Substitutions in a minibinder against a Bacillota glyoxalase-family protein

The starting design was a 63-residue minibinder that laid its first and third helices against a largely nonpolar face of the target, a glyoxalase/fosfomycin resistance/dioxygenase domain-containing protein from Bacillota. All structures and outcomes here were predicted computationally, and none was checked by experiment.

Target sequence: MKVERLDRLCIGVPDLEEGKAMFGRTMGLEFEFSGEATMPDGKKVKLAISNQGIELLEIPGKEIHFRSFHFKVDGIEKAAEEVRASGINIISEFKVGNMEEKVMDLFGLRAILIDYPGNDPAKAARGEE

Starting design: MTDFERQIAQHSYDYLMKFYNSPGGKDDPELRELIKVFEDYLKTESISMRELLRKFADFFRSR

The predicted pose of the binder on its target:
Amino acid sequence: MKVERLDRLCIGVPDLEEGKAMFGRTMGLEFEFSGEATMPDGKKVKLAISNQGIELLEIPGKEIHFRSFHFKVDGIEKAAEEVRASGINIISEFKVGNMEEKVMDLFGLRAILIDYPGNDPAKAARGEE
Amino acid sequence: MTDFERQIAQHSYDYLMKFYNSPGGKDDPELRELIKVFEDYLKTESISMRELLRKFADFFRSR
């Protein structure tokens, strides 16, 4: 299996606009994508993606918390086969725009294998080529 | 460590160095400490991968 990079982190925040402002001040980030995604349970959630490598997911009522690592791979089905062969569970799958994502338990932490064309995750989130 | 563990650690380290080399990054002592932990891990496997990734996650949770 070849990991191309740690593409981004996902951080849960109680308020998306406050989270964007805080990370903008403390880390100098701009968020090139803001929109909604449908979670595997059917709930709609607001999120933002910075091409500098941070995704914020709005979770009302919960303090700021780390959610997941997102490791970009080439060929997500083959990568998932190799991950399973190593004894690591693939817990769920979903898609955001052009991004295919598979969730794994990586040494006790939530991690996501992600596959999308190019190197611009905000563009991929919009479904653009 | 396994080749998989090395790849995870190396790509995580490269991610951290991106922020370290950004404006203000070199002035963050907690980021410098985390980078040192990753360097030590890559040289000597100083802690487990579980502990390494937990320290990574805690840094970004605490900002």

In helix 1, binder F4 and I8 met target L106, while Q7, H11, Y15 and K18 hydrogen bonded to the target's backbone. Helix 3 ran from target F107 across strand residues F69, F66, L6 and L9. Each trial modified the current lead, the best design up to that point.

1. R61S shortened a helix 3 residue that only grazed target I64, H65 and F66. The result was likely a better binder than the starting design, and became the current lead. Serine settled against target H65 and F66, suggesting that a small side chain fitted this spot more easily than a long, charged one.

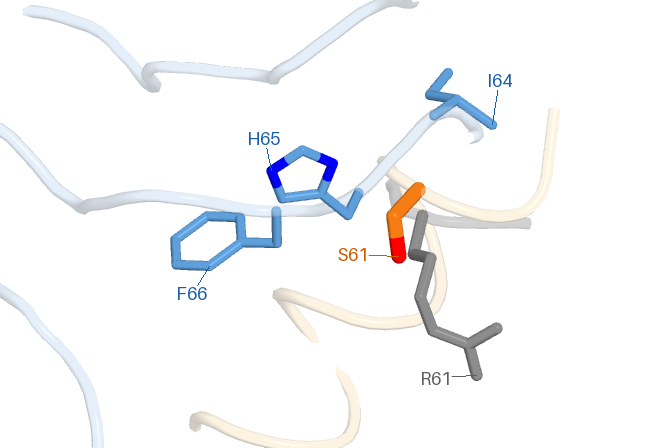
R61S beside target I64, H65 and F66, with the old side chain in gray, the new one in orange and target residues in blue. Only one of the repeated predictions is pictured each time, with dashes for its possible hydrogen bonds; the discussion ignores those that don't recur across predictions.

2. I8E put an acid in helix 1, where isoleucine had touched target F71 and L106. This form was predicted to grip the target far less tightly and was dropped. It could not be placed reliably on the target, probably because burying a charge against two nonpolar side chains is costly.

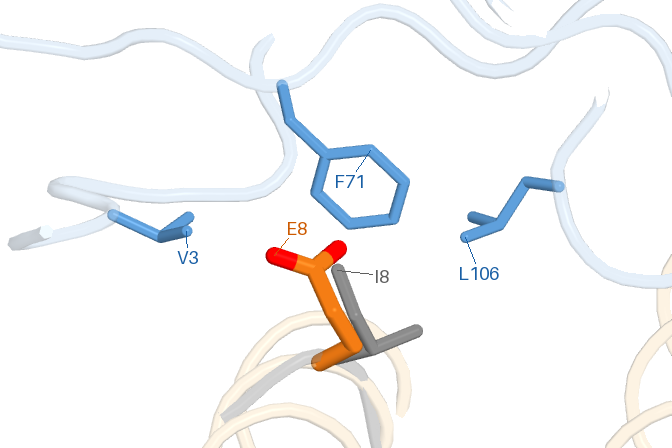
I8E, overlaid on the earlier design's pose, with target V3, F71 and L106.

3. Y15F removed the hydroxyl from a helix 1 tyrosine that lay against target L6, L9 and G53 and hydrogen bonded to the G53 backbone. It was expected to leave the complex about as stable, and the lead stayed. Phenylalanine kept all three neighbors, and binder R63 picked up target M27. The lost hydrogen bond appeared dispensable.

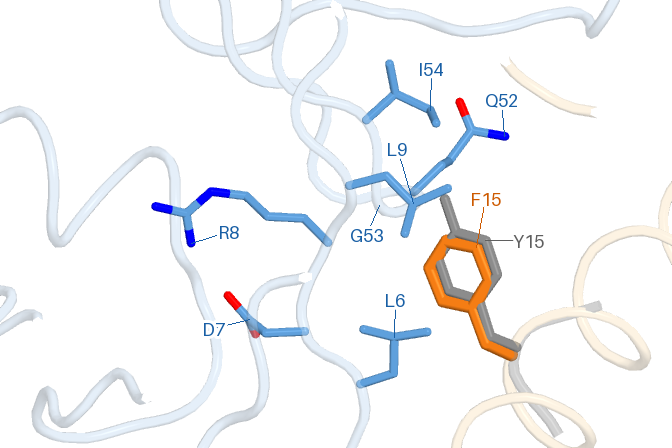
Y15F among target L6, L9, Q52, G53 and I54.

4. Y15L replaced the same tyrosine, which spanned target L6, L9 and G53, with a shorter aliphatic residue. The binder was now predicted to bind much less readily, and the substitution was set aside. Leucine touched target L6 and L9 but fell short of G53, and contacts shifted along both helices. Nonpolar character without reach seemed insufficient.

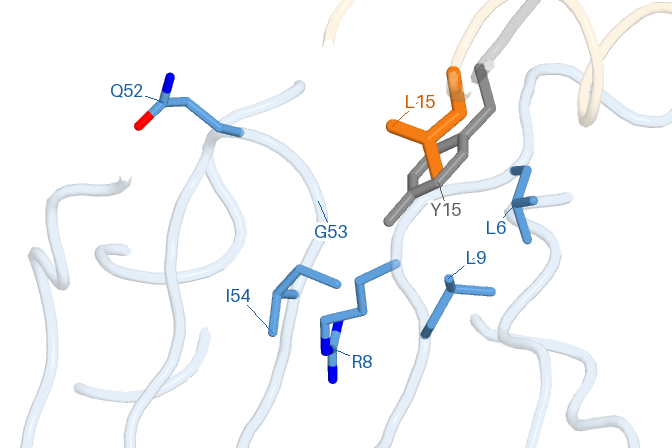
Y15L with target L6, L9, G53 and their neighbors.

5. F56Y added a hydroxyl to the helix 3 ring resting on target L6, L9 and F69. Following this substitution, modelled binding was far weaker, so F56 stayed. No dependable binding arrangement emerged. The hydroxyl may have lacked both room and a polar partner in this greasy patch.

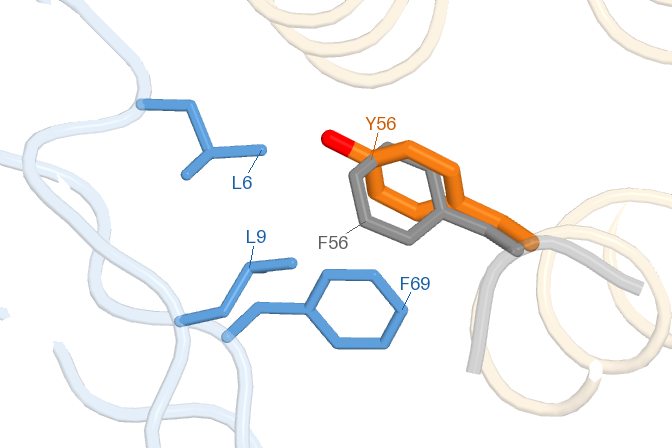
F56Y with target L6, L9 and F69.

6. H11A and R50E were made together. H11, in helix 1, had touched target V3, E4 and R5 and hydrogen bonded to the V3 backbone; R50, in helix 3, had leaned on target F107. Relative to the current lead, the pair made a better predicted binder, and both were carried forward. A11 met target R5 and F71, and E50 still touched F107. Binder R54 gained target L109 and a hydrogen bond to the F107 backbone, although a few contacts elsewhere disappeared. Alanine may have let its helix sit closer, and glutamate may have steadied R54 a turn away, but neither substitution could be credited alone.

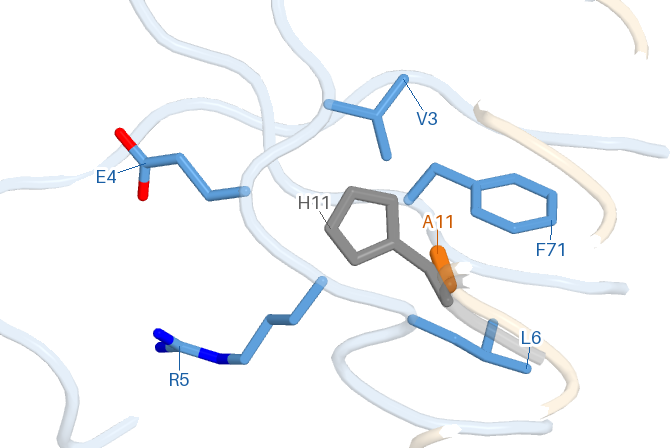
H11A with target V3, E4, R5, L6 and F71.

7. E50I and R54M made two charged helix 3 positions nonpolar. E50 had touched target F107, while R54 had bonded to that residue's backbone and touched L109. The variant was likely a much poorer binder than the current lead and was discarded. Both new side chains kept the packing contacts, but methionine could not supply the hydrogen bond. Losing that bond or the charged pair might have contributed; the two substitutions were not separated.

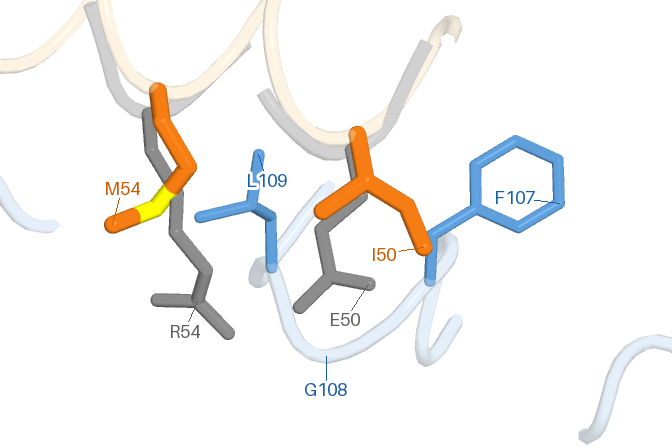
E50I and R54M beside target F107, G108 and L109.

8. Q7W and L53I changed one residue in each binding helix. Q7 had touched target V3 and hydrogen bonded to the M1 and V3 backbone; L53 had rested on target F69 and L106. This form was computed to grip far less tightly, and neither substitution was kept. W7 touched target M1 and V3 without the hydrogen bonds. I53 added target L109 to its neighbors, while binder R54 lost it. The missing bonds or isoleucine's branched shape could have been responsible.

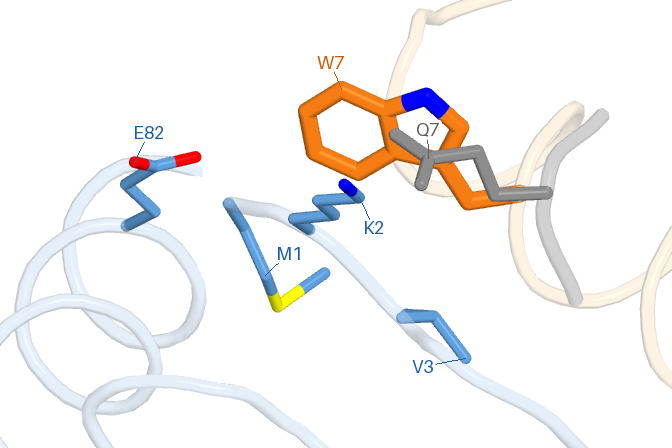
Q7W with target M1, K2, V3 and E82.

9. M49R introduced a positive charge in helix 3, where methionine had touched target F107. It was expected to weaken the complex greatly and was rejected. Arginine still reached F107, and binder R54 lost its hydrogen bond there. The contacts did little to explain so large a drop, though a bulky charged group may have been unwelcome beside the ring.

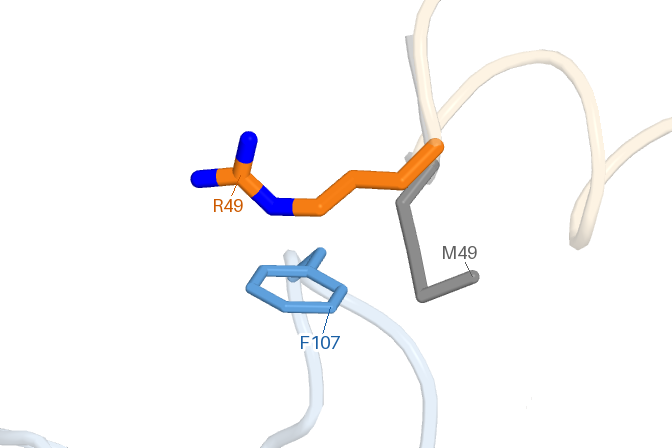
M49R beside target F107.

10. Y15V placed a small, branched residue where tyrosine had covered target L6, L9 and G53. The binder was now predicted to bind much less readily, so tyrosine remained. Valine reached only target L6, and binder K18 lost its hydrogen bond to the target Q52 backbone. As with leucine, the side chain was probably too short.

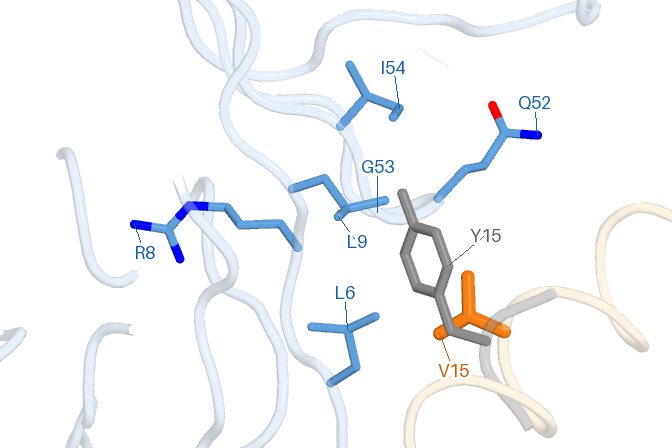
Y15V with target L6, L9, G53 and nearby residues.

11. A57D put an acid in place of the helix 3 alanine facing target F66. Predicted binding was far weaker afterward, and the lead stood. Aspartate still touched F66, but binder F60 lost target M27, and S61 lost target H65 and F66. A larger, charged group seemed to push the end of the helix away.

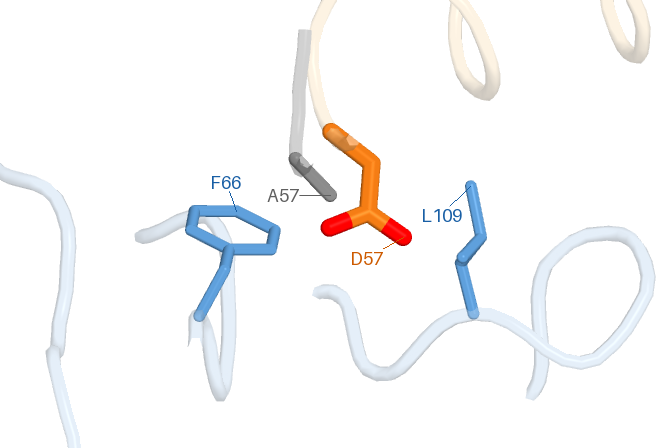
A57D with target F66 and L109.

12. S12N enlarged a helix 1 residue that only brushed target L6 and F71. It made a roughly equivalent predicted binder and was not adopted. Asparagine touched target L6, F69 and F71, and binder E5 and I8 regained contacts, while R54 lost its hydrogen bond. Any benefit from filling the space may have been offset by placing a polar amide among nonpolar residues.

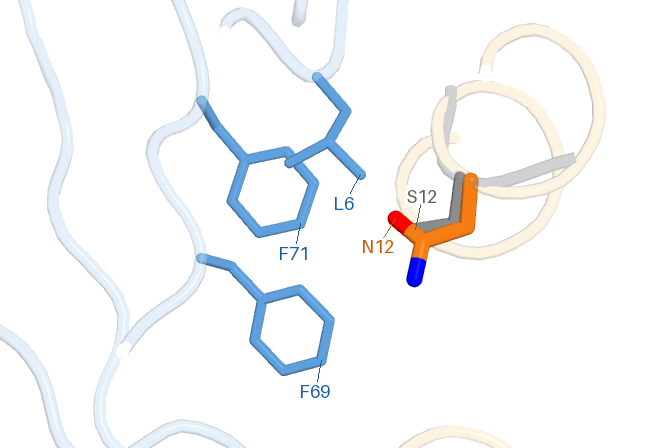
S12N with target L6, F69 and F71.

13. F56Y was tried again, now alongside A11 and E50, at the ring contacting target L6, L9 and F69. It was likely a much poorer binder than the current lead and was dropped. This time tyrosine could be placed, touching target L6 and F69 but not L9, while binder F60 and S61 lost contacts. The hydroxyl appeared to unseat the end of helix 3.

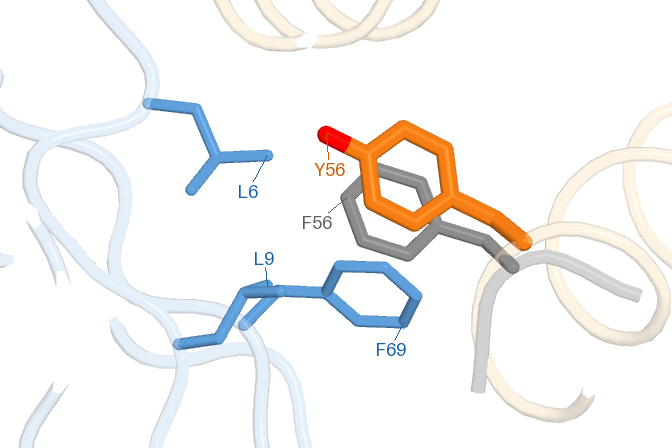
F56Y in the later design, with target L6, L9 and F69.

14. Q7Y exchanged the glutamine bonded to the target M1 and V3 backbone for an aromatic residue. This form was predicted to grip less tightly and was not kept. Tyrosine lay along target M1, K2 and V3 but made neither hydrogen bond. The extra packing apparently did not replace the amide's pairing with the backbone.

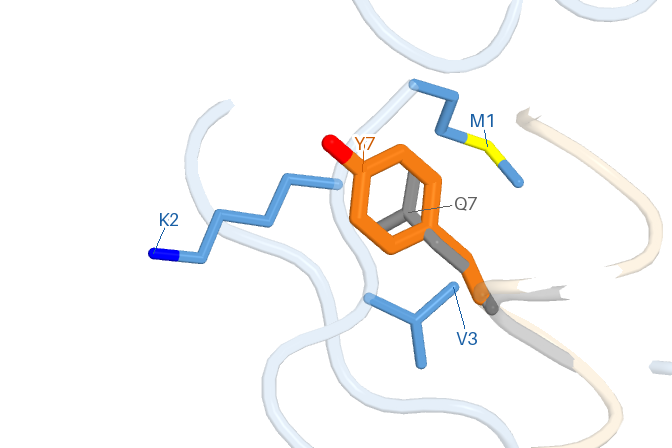
Q7Y along target M1, K2 and V3.

15. Q7W, this time alone, replaced the same glutamine at target M1 and V3. It was expected to weaken the complex, and Q7 stayed. Tryptophan also touched target M1, K2 and V3 without hydrogen bonding. The drop was smaller than in trial 8, suggesting that L53I had added a cost of its own there.

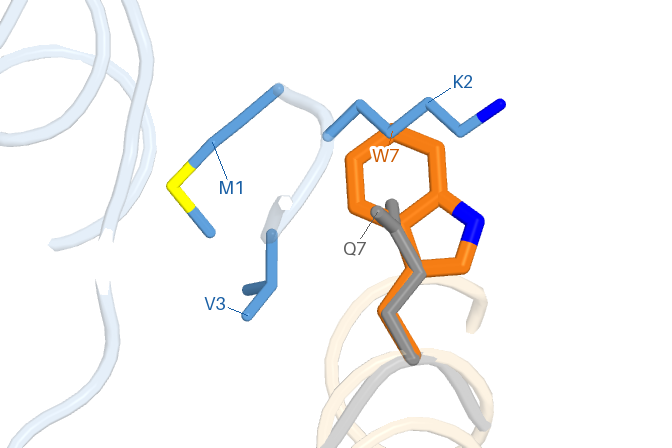
Q7W along target M1, K2 and V3.

16. F56L traded the ring against target L6, L9 and F69 for a smaller nonpolar side chain. The binder was now predicted to bind more readily and became the current lead. Leucine touched only target F69; binder E5 regained target F107, and R54 lost its hydrogen bond. The contacts alone did not explain the gain, but relief of crowding would also fit the poor showing of tyrosine.

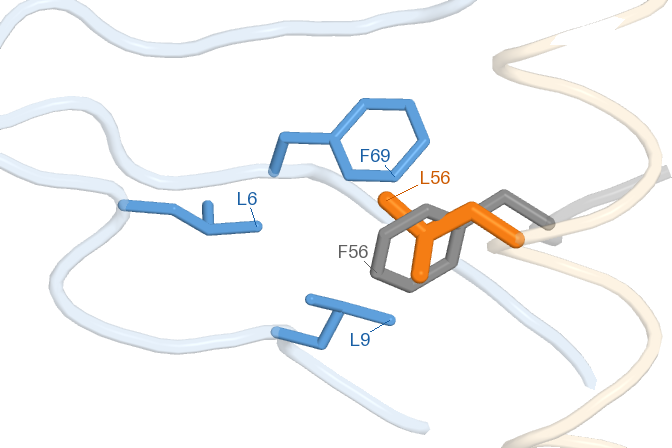
F56L with target L6, L9 and F69.

17. M49A trimmed the methionine beside target F107. Modelled binding was about as strong as before, and the lead was unchanged. Alanine still touched F107, as did binder L53, and R54 recovered its hydrogen bond while E5 lost contact. Methionine's length seemed unnecessary, pointing to charge or bulk as arginine's problem in trial 9.

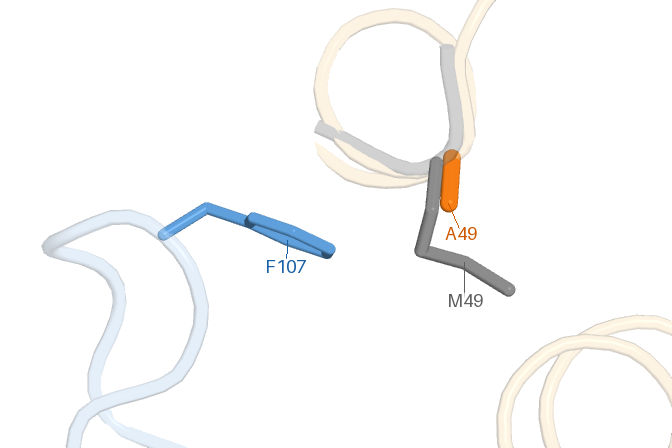
M49A beside target F107.

18. Y15R put a long, charged side chain where tyrosine met target L6, L9 and G53. It made an approximately equivalent predicted binder and was not adopted. Arginine touched target L6 and G53 and hydrogen bonded to the L6 and Q52 backbone, while binder K18 lost its bond to Q52. Those new bonds may have balanced repulsion from nearby target R5. Like phenylalanine, and unlike leucine or valine, arginine reached G53.

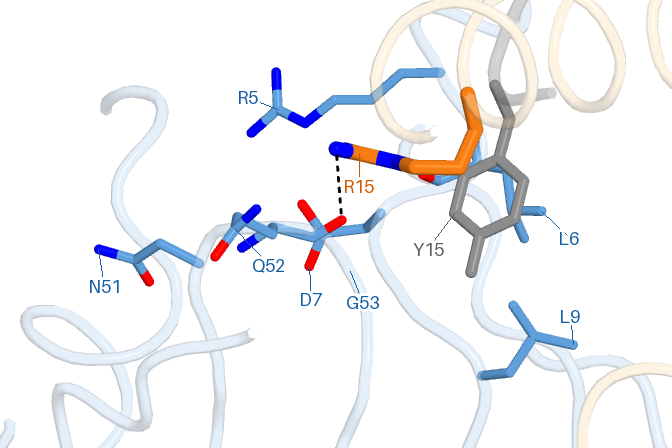
Y15R with target R5, L6, Q52, G53 and their neighbors.

The best design came from trial 16 and carried H11A, R50E, F56L and R61S. It was predicted to bind far better than the starting design, with a confidently modelled interface.

Final design: MTDFERQIAQASYDYLMKFYNSPGGKDDPELRELIKVFEDYLKTESISMEELLRKLADFFSSR

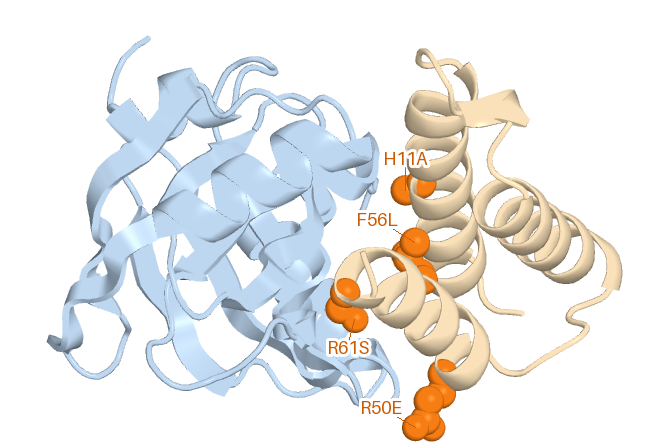
The final complex, with the target in pale blue, the binder in pale orange and side chains that differ from the start as orange spheres.

The predictions favored a close-fitting, nonpolar core: binder I8 against target F71 and L106, L53 against F69 and L106, L56 against F69, and A57 against F66. Binder F4, F19 and F60 extended this surface but were never varied. Around the core, they favored glutamine at binder position 7 to bond with the target's N-terminal backbone, a side chain at 15 long enough to reach target G53, and a small serine at 61. A11 and E50 were favored as a pair, and either methionine or alanine served at 49. The substitutions to avoid, by the same predictions, were acids at 8 or 57, arginine at 49, tyrosine at 56, aromatics at 7, short aliphatic residues at 15, and making 50 and 54 nonpolar together.